The target is the bacterial toxin CcdB, and the starting design is a 90-residue helical minibinder. Every structure and binding outcome described here is a computational prediction, not a measurement.

Target sequence: MQFDVYEYKRTSHYQLFVDVQSNILDTPGFRMAIPLVDASLLSEKVSKELLPIVQLNGTAYRLKTDDVVSVSKSVFGDKVGSLAIYETEIKDAINMLFWGV

Starting design: GLSKKRQKKARKFLRKQYKKQKKRLLKRIAEAGPENAKDMMDLFMAFMLIMYVPMKKMLAAAENDEEFEKALKKLDKMFNEMFDALFGKN

Here is the predicted structure of the unmutated complex.
Amino acid sequence: MQFDVYEYKRTSHYQLFVDVQSNILDTPGFRMAIPLVDASLLSEKVSKELLPIVQLNGTAYRLKTDDVVSVSKSVFGDKVGSLAIYETEIKDAINMLFWGV
Amino acid sequence: GLSKKRQKKARKFLRKQYKKQKKRLLKRIAEAGPENAKDMMDLFMAFMLIMYVPMKKMLAAAENDEEFEKALKKLDKMFNEMFDALFGKN
């Protein structure tokens, strides 16, 4: 479901993904998702509007919005939480991506 | 990745597509009525997300300026076709 966070089933550069695709659109076999990285891995100079900081299960992450990908539904692992409380911040970051900043 | 010059062109193209396709969407919302606006805006964001990925791949694959410009023209057609697929033809 939109804003649910999943582990990735396979070895990858990214281990956590947030589903950002609207629930009204079914795409057979995939969902649009944004990878999460530990917030300490990115410089404070990196835009917090484009790459927002979120709290998930007591850990701070940043959404790598510019790395949005299509993810096969078959490789989503366990659901580890939800970022629905950050819906506004996530949608603002996605729109900022389209405006080319 | 892309050169700085091509990155700027890609961002400008994406912004132009966003503005163009959103204008088309707003006309469809006006015709459909305001109760449809939230769902249509949500679908529009999904449309743009889905198009963003092939746009990046096609533009990164261009080996020269001619191929890059040709990719932009093809992408313009693909944006229009995907919009029609999701929101219907008039």
């Amino acid at each position: 479901m939109q804003f649910d966070v999943y582990e990735y089933k396979r070895t990858s550069h990214y281990q956590l993904f947030v589903d950002v695709q609207s629930n009204i659109l079914d795409t057979p076999g995939f969902r649009m998702a944004i990878p999460l990285v530990d917030a300490s891995l990115l410089s404070e100079k990196v835009s917090k509007e484009l790459l927002p900081i979120v709290q998930l299960n007591g850990t701070a992450y940043r959404l790598k919005t510019d790395d949005v990908v299509s993810v096969s539904k078959s490789v989503f692992g366990d659901k580890v939480g939800s970022l629905a409380i950050y819906e506004t911040e996530i949608k603002d970051a996605i729109n900022m991506l389209f405006w080319g900043v | 990745g892309l050169s700085k010059k091509r990155q700027k062109k890609a961002r400008k193209f994406l912004r132009k597509q966003y503005k163009k396709q959103k204008k088309r969407l707003l006309k469809r919302i006006a015709e459909a009525g305001p109760e449809n606006a939230k769902d249509m805006m949500d679908l529009f964001m999904a449309f743009m997300l889905i198009m963003y990925v092939p746009m990046k791949k096609m533009l990164a694959a261009a080996e020269n300026d001619e191929e890059f410009e040709k990719a932009l023209k093809k992408l313009d057609k693909m944006f229009n076709e995907m919009f029609d697929a999701l929101f219907g033809k008039n």

Binder helix 1 lies against the target's C-terminal end, with L14 and Y18 meeting F98, Y18 and R15 meeting W99, and R11 reaching G100. Binder helix 2 runs from the target loop bearing I24 and L25 across a hydrophobic surface formed by M32, V68, V69, I94, L97 and F98. Along it, binder D42 forms a salt bridge with target K91, and binder K56 hydrogen-bonds to the backbone of target D66.

Each edit changes the binder and is made on the incumbent, the best design so far.

## Design 1: M45S

M45, in helix 2, rests against target K91 and I94. Predicted annotation for M45S: strongly affinity-reducing. The variant has no reliable docked position. Serine is probably too short to cover this part of the target helix, and it is a weaker helix former. The starting design remains the incumbent.

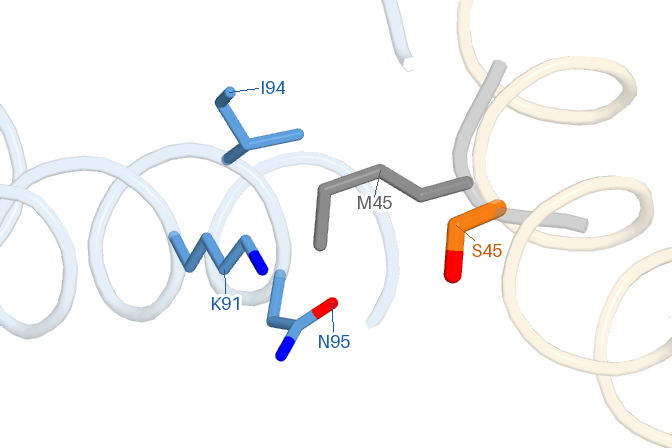
M45S beside target K91, I94 and N95, with the old side chain gray, the new one orange and target residues blue. Only one of the repeated predictions is pictured each time, with dashes for its possible hydrogen bonds; only those that persist from model to model count as bonds in the text.

## Design 2: P54A

P54, in helix 2, has no consistent contact with the target. P54A is predicted to give a better binder and is carried forward. Alanine makes no steady contact either, but binder A46 now meets target L25, binder V53 reaches target M32, and binder K38 comes near the like-charged target K91. Proline disrupts helical hydrogen bonding, so removing it plausibly lets the helix settle better against the target.

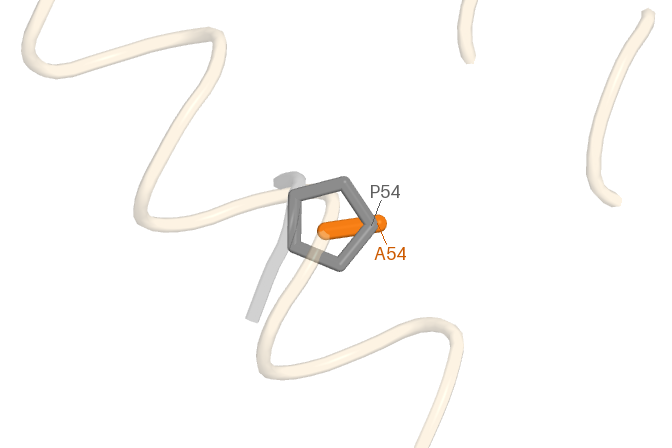
P54A, with no target residue near enough to draw.

## Design 3: K19L

In the incumbent, K19 of helix 1 leans on target W99. K19L renders the binder much less potent at binding in the prediction. No dependable pose emerges. Leucine would seem a reasonable partner for tryptophan, and the contacts do not explain the loss.

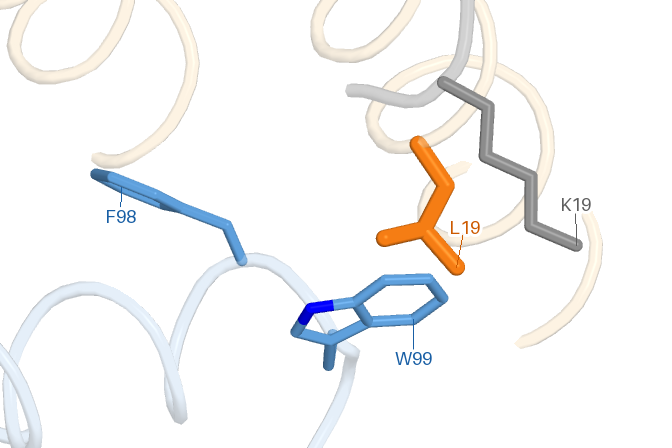
K19L laid onto the earlier pose, near target F98 and W99.

## Design 4: Y18M

Y18, in helix 1, lies against target F98 and W99. The Y18M variant's modelled binding parallels the incumbent's, and the edit is not kept. Methionine touches both rings. Binder Y52 gains contact with target F98, while binder R11 stops packing against target G100. A flexible hydrophobic chain apparently serves as well as an aromatic ring here.

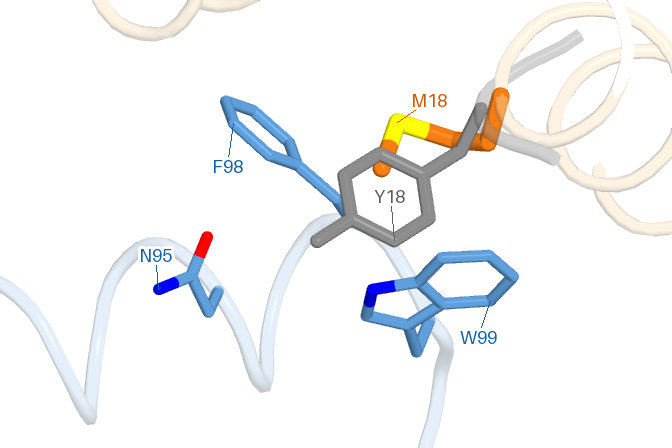
Y18M beside target N95, F98 and W99.

## Design 5: K19S

This edit also replaces the lysine that touches target W99. My read on the K19S prediction: probably no real difference in affinity. Serine has no steady target contact, so the lysine's contact seems dispensable. The trouble with K19L may therefore lie in adding a greasy group here. The incumbent keeps K19.

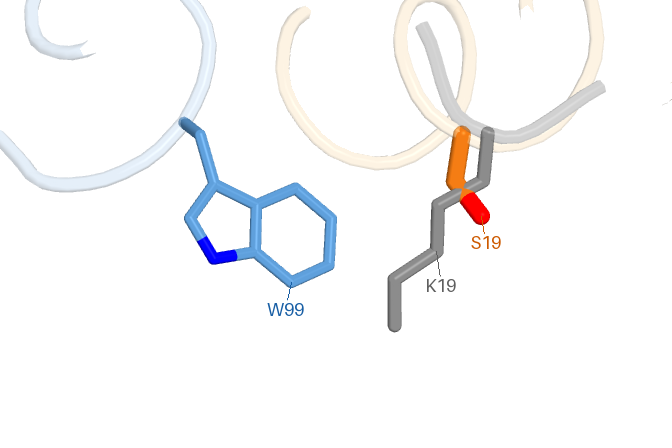
K19S near target W99.

## Design 6: L49N

L49, in helix 2, nestles among target M32, I94 and F98. According to the structural model, L49N greatly decreases binding. The variant finds no convincing placement. Asparagine is close to leucine in size, but burying its amide among nonpolar side chains would likely cost hydrogen bonds to water without replacing them.

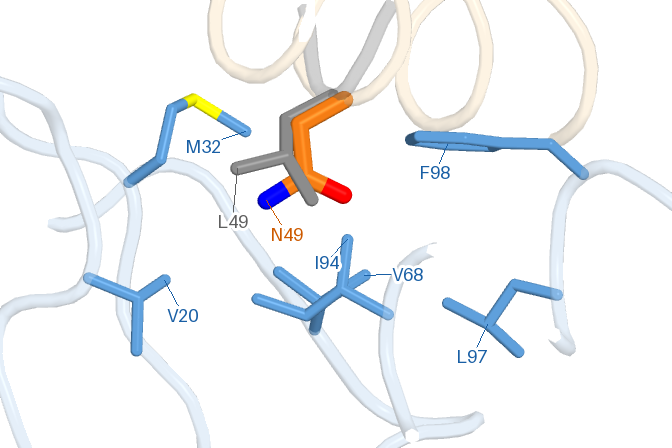
L49N laid onto the earlier pose, among target V20, M32, V68, I94, L97 and F98.

## Design 7: A46E

A46, in helix 2, touches target L25. Predicted annotation for A46E: strongly affinity-reducing. Yet glutamate hydrogen-bonds to target Q21 and the backbone of S22, and packs against both as well as L25. These contacts do not account for the result. Possibly the long, charged side chain fits only with strain, or is costly to strip of water.

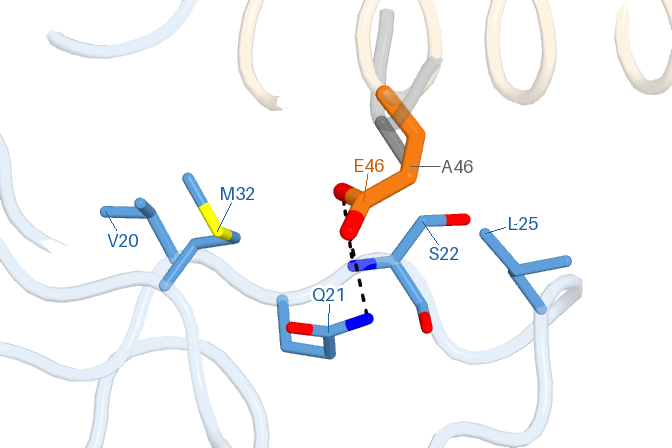
A46E beside target V20, Q21, S22, L25 and M32.

## Design 8: A46D

The same alanine, next to target L25, now becomes aspartate. A46D is computed to be a better binder and joins P54A in the incumbent. Aspartate hydrogen-bonds to both the side chain and the backbone of target S22, and packs against S22 and L25. It has glutamate's charge but is one methylene shorter, which suggests that reach decides the fit against this loop.

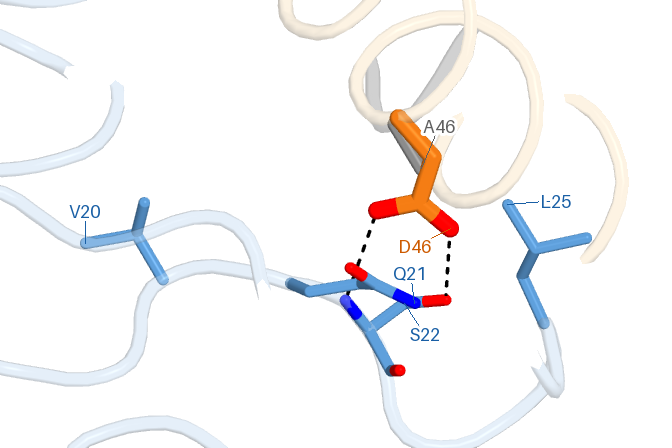
A46D beside target V20, Q21, S22 and L25.

## Design 9: Y18N

Y18 spans target F98 and W99. In the prediction, Y18N renders the binder neither more nor less potent, so tyrosine stays. Asparagine retains contact with F98 but loses W99. Taken with Y18M, this suggests that position 18 needs neither a ring nor its own contact with the tryptophan.

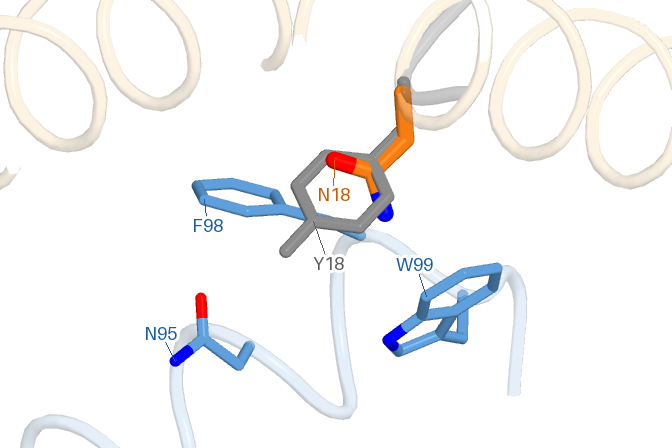
Y18N beside target N95, F98 and W99.

## Design 10: P34S

P34, at the start of helix 2, makes no lasting target contact. The P34S variant's predicted binding matches the incumbent's, and proline is retained. Serine also stays clear of the target. A helix's first turn accommodates proline well, which may be why this replacement lacks the benefit of P54A.

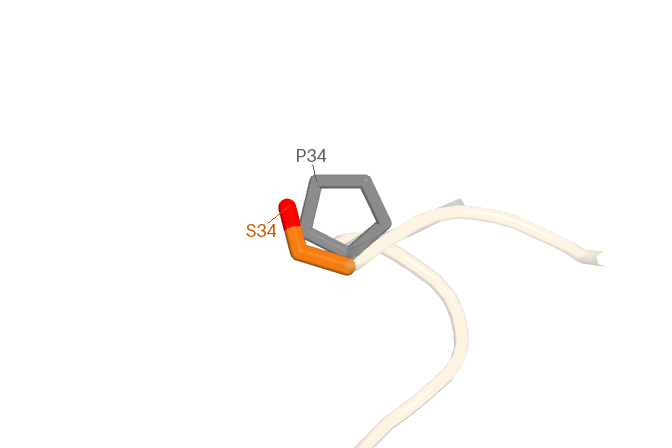
P34S, with no target residue within drawing range.

## Design 11: L86I

L86, in helix 3, only grazes target L25. My read on L86I: probably no real change in predicted affinity. Isoleucine makes fuller contact with L25, but exchanging similar hydrophobic groups at the rim of the interface seems to add little. The incumbent is unchanged.

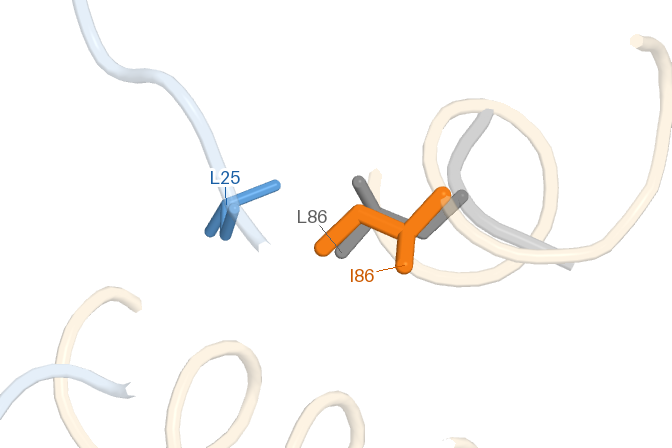
L86I next to target L25.

## Design 12: D39E

D39, in helix 2, sits against target I24. According to the structural model, D39E leaves binding essentially unaffected, and it is not adopted. Glutamate keeps the I24 contact and the negative charge. There appears to be more room for an extra methylene here than at position 46.

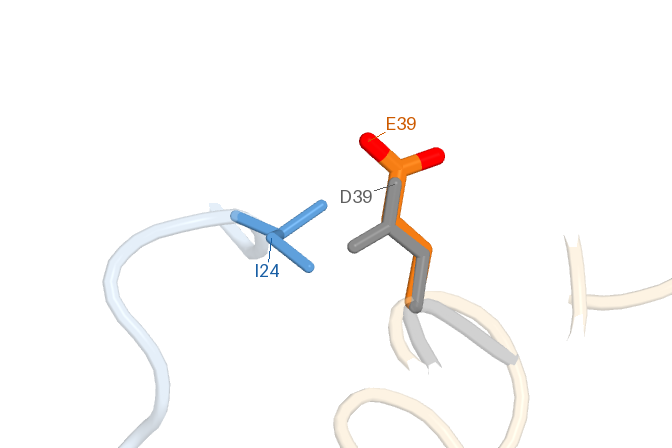
D39E next to target I24.

## Design 13: M45Q

M45 covers target K91 and I94. Predicted annotation for M45Q: affinity-neutral, so methionine stays. Glutamine preserves both contacts and hydrogen-bonds to target N95 and the backbone of K91. Binder R11 also gains a hydrogen bond to the backbone of target G100. Glutamine has the length serine lacked, though its new bonds may only repay the cost of partly burying an amide.

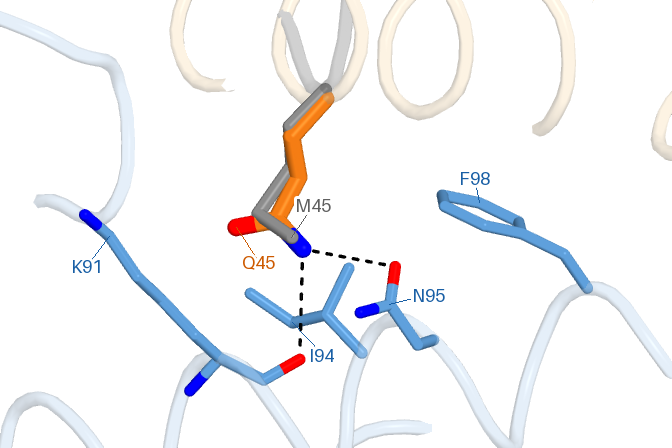
M45Q beside target K91, I94, N95 and F98.

## Design 14: Y52R

Y52, in helix 2, lies on target V68 and L97. Y52R is expected to be a far worse binder, with no trustworthy pose. The edit trades a broad ring for a flexible, positively charged side chain, which probably suits these nonpolar target residues poorly.

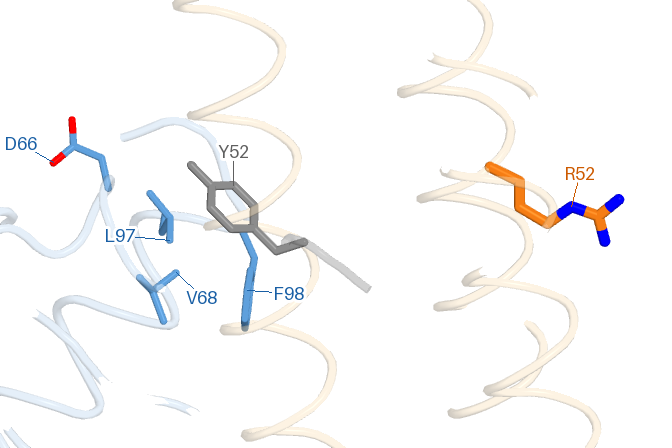
Y52R laid onto the earlier pose, near target D66, V68, L97 and F98.

## Design 15: M45L

The methionine against target K91 and I94 now becomes leucine. M45L leaves the binder about as potent in the model and is not carried forward. Leucine touches K91 but loses I94, while binder Y52 gains contact with target F98. Position 45 seems to need bulk more than a particular chemistry, although serine was tried on an earlier incumbent.

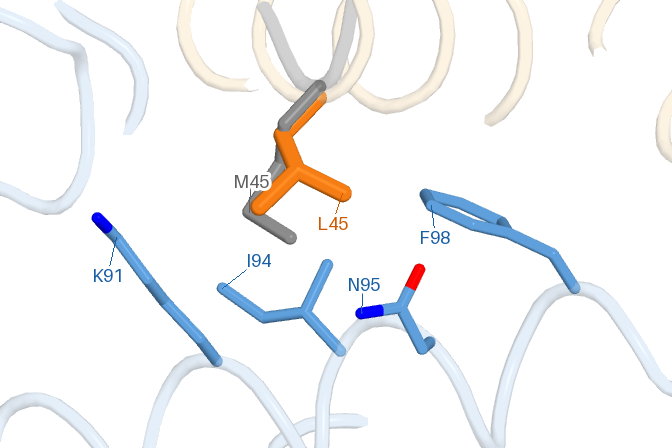
M45L beside target K91, I94, N95 and F98.

## Design 16: K56Y

K56, in helix 2, hydrogen-bonds to the backbone of target D66. The K56Y variant's computed binding is level with the incumbent's, so lysine remains. Tyrosine makes no regular target contact. The lost bond probably contributes little because it sits at the edge of the interface, where water can substitute.

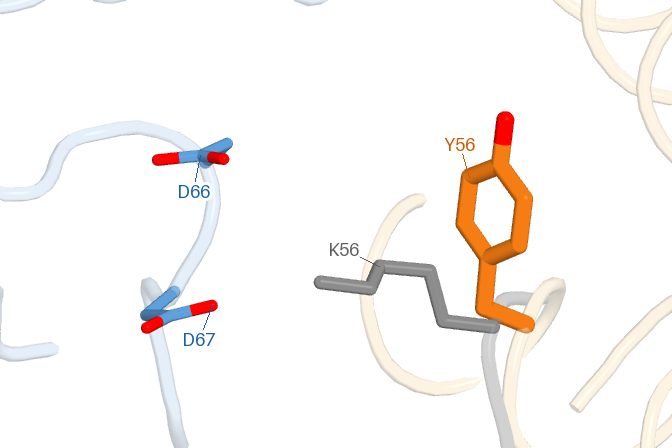
K56Y near target D66 and D67.

## Design 17: Y52K

This edit again replaces the tyrosine resting on target V68 and L97. My read on the Y52K prediction: a large loss in affinity. As with arginine, no binding arrangement is well supported. Both results suggest that a positive charge cannot stand in for the ring on this hydrophobic patch, even with target D66 nearby.

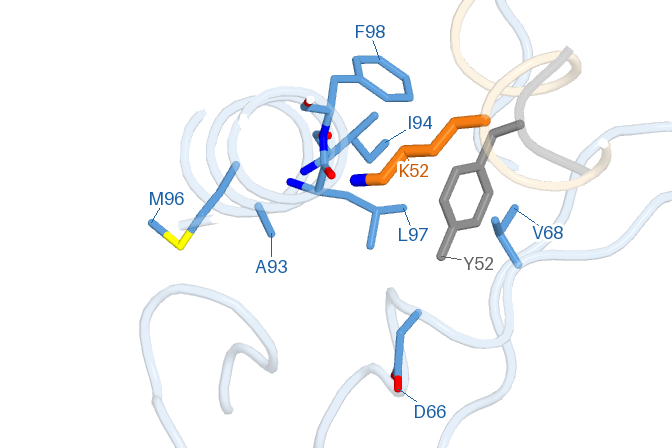
Y52K laid onto the earlier pose, near target D66, V68, A93, I94, M96, L97 and F98.

## Design 18: L49G

In the incumbent, L49 contacts target M32, V68, I94 and F98. According to the structural model, L49G sharply decreases binding. Glycine merely brushes M32 and F98, probably leaving a cavity and loosening the helix. Together with L49N, this points to a need for both bulk and nonpolar character.

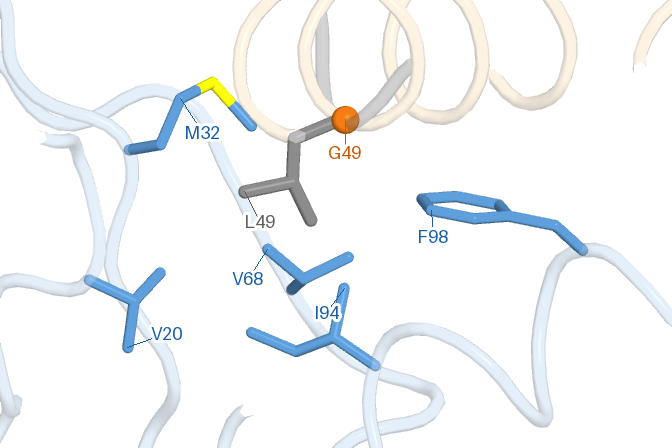
L49G among target V20, M32, V68, I94 and F98.

## Design 19: D42L

D42, in helix 2, forms the salt bridge with target K91. D42L is predicted to be strongly affinity-reducing, and the variant does not dock convincingly. Leucine cannot pair with the lysine, and losing the acid may also leave the repulsion between binder K38 and target K91 uncompensated. The incumbent keeps D42.

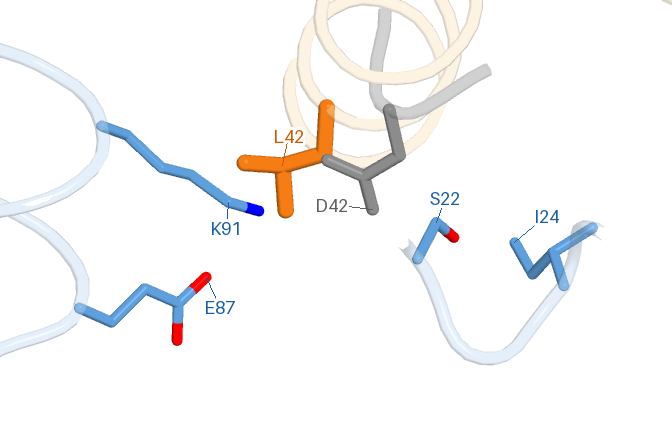
D42L laid onto the earlier pose, near target S22, I24, E87 and K91.

## The final design and what CcdB favors

The best design is A46D+P54A. It has a confidently modelled interface and is predicted to bind far better than the starting design.

Final design: GLSKKRQKKARKFLRKQYKKQKKRLLKRIAEAGPENAKDMMDLFMDFMLIMYVAMKKMLAAAENDEEFEKALKKLDKMFNEMFDALFGKN

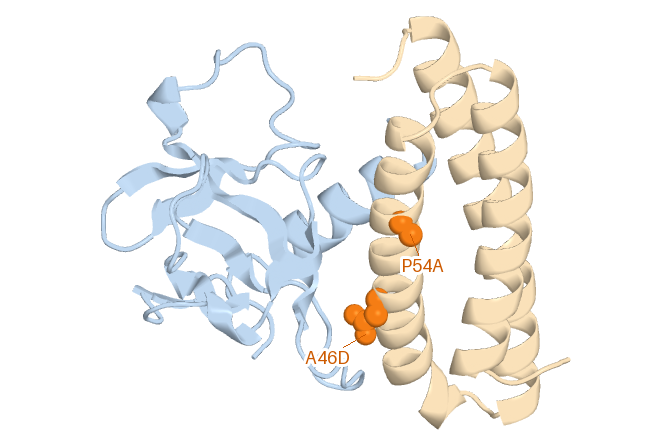
The final complex, with the target pale blue, the binder pale orange and the side chains that differ from the start as orange spheres.

The predictions favor an interface carried by binder helix 2. Its center needs a bulky hydrophobic residue at 49, against target M32, V68, I94 and F98. Tyrosine at 52 covers target V68 and L97, though only positively charged replacements were tried. Position 45 needs a reasonably large side chain, with methionine, leucine and glutamine all serving. Alanine is preferred to proline at 54, probably for the shape of the helix.

Beside this core, the predictions favor two aspartates: binder D42 paired with target K91, and binder D46 hydrogen-bonded to target S22. Binder positions 18, 34, 39, 56 and 86 tolerate the edits tried without benefiting, and position 19 accepts lysine or serine.

The choices to avoid, by these predictions, are asparagine or glycine at 49, a positive charge at 52, serine at 45, glutamate at 46, and leucine at 19 or 42. Extra hydrogen bonds alone do not ensure better predicted binding, and the side chain's length and fit appear to matter as much.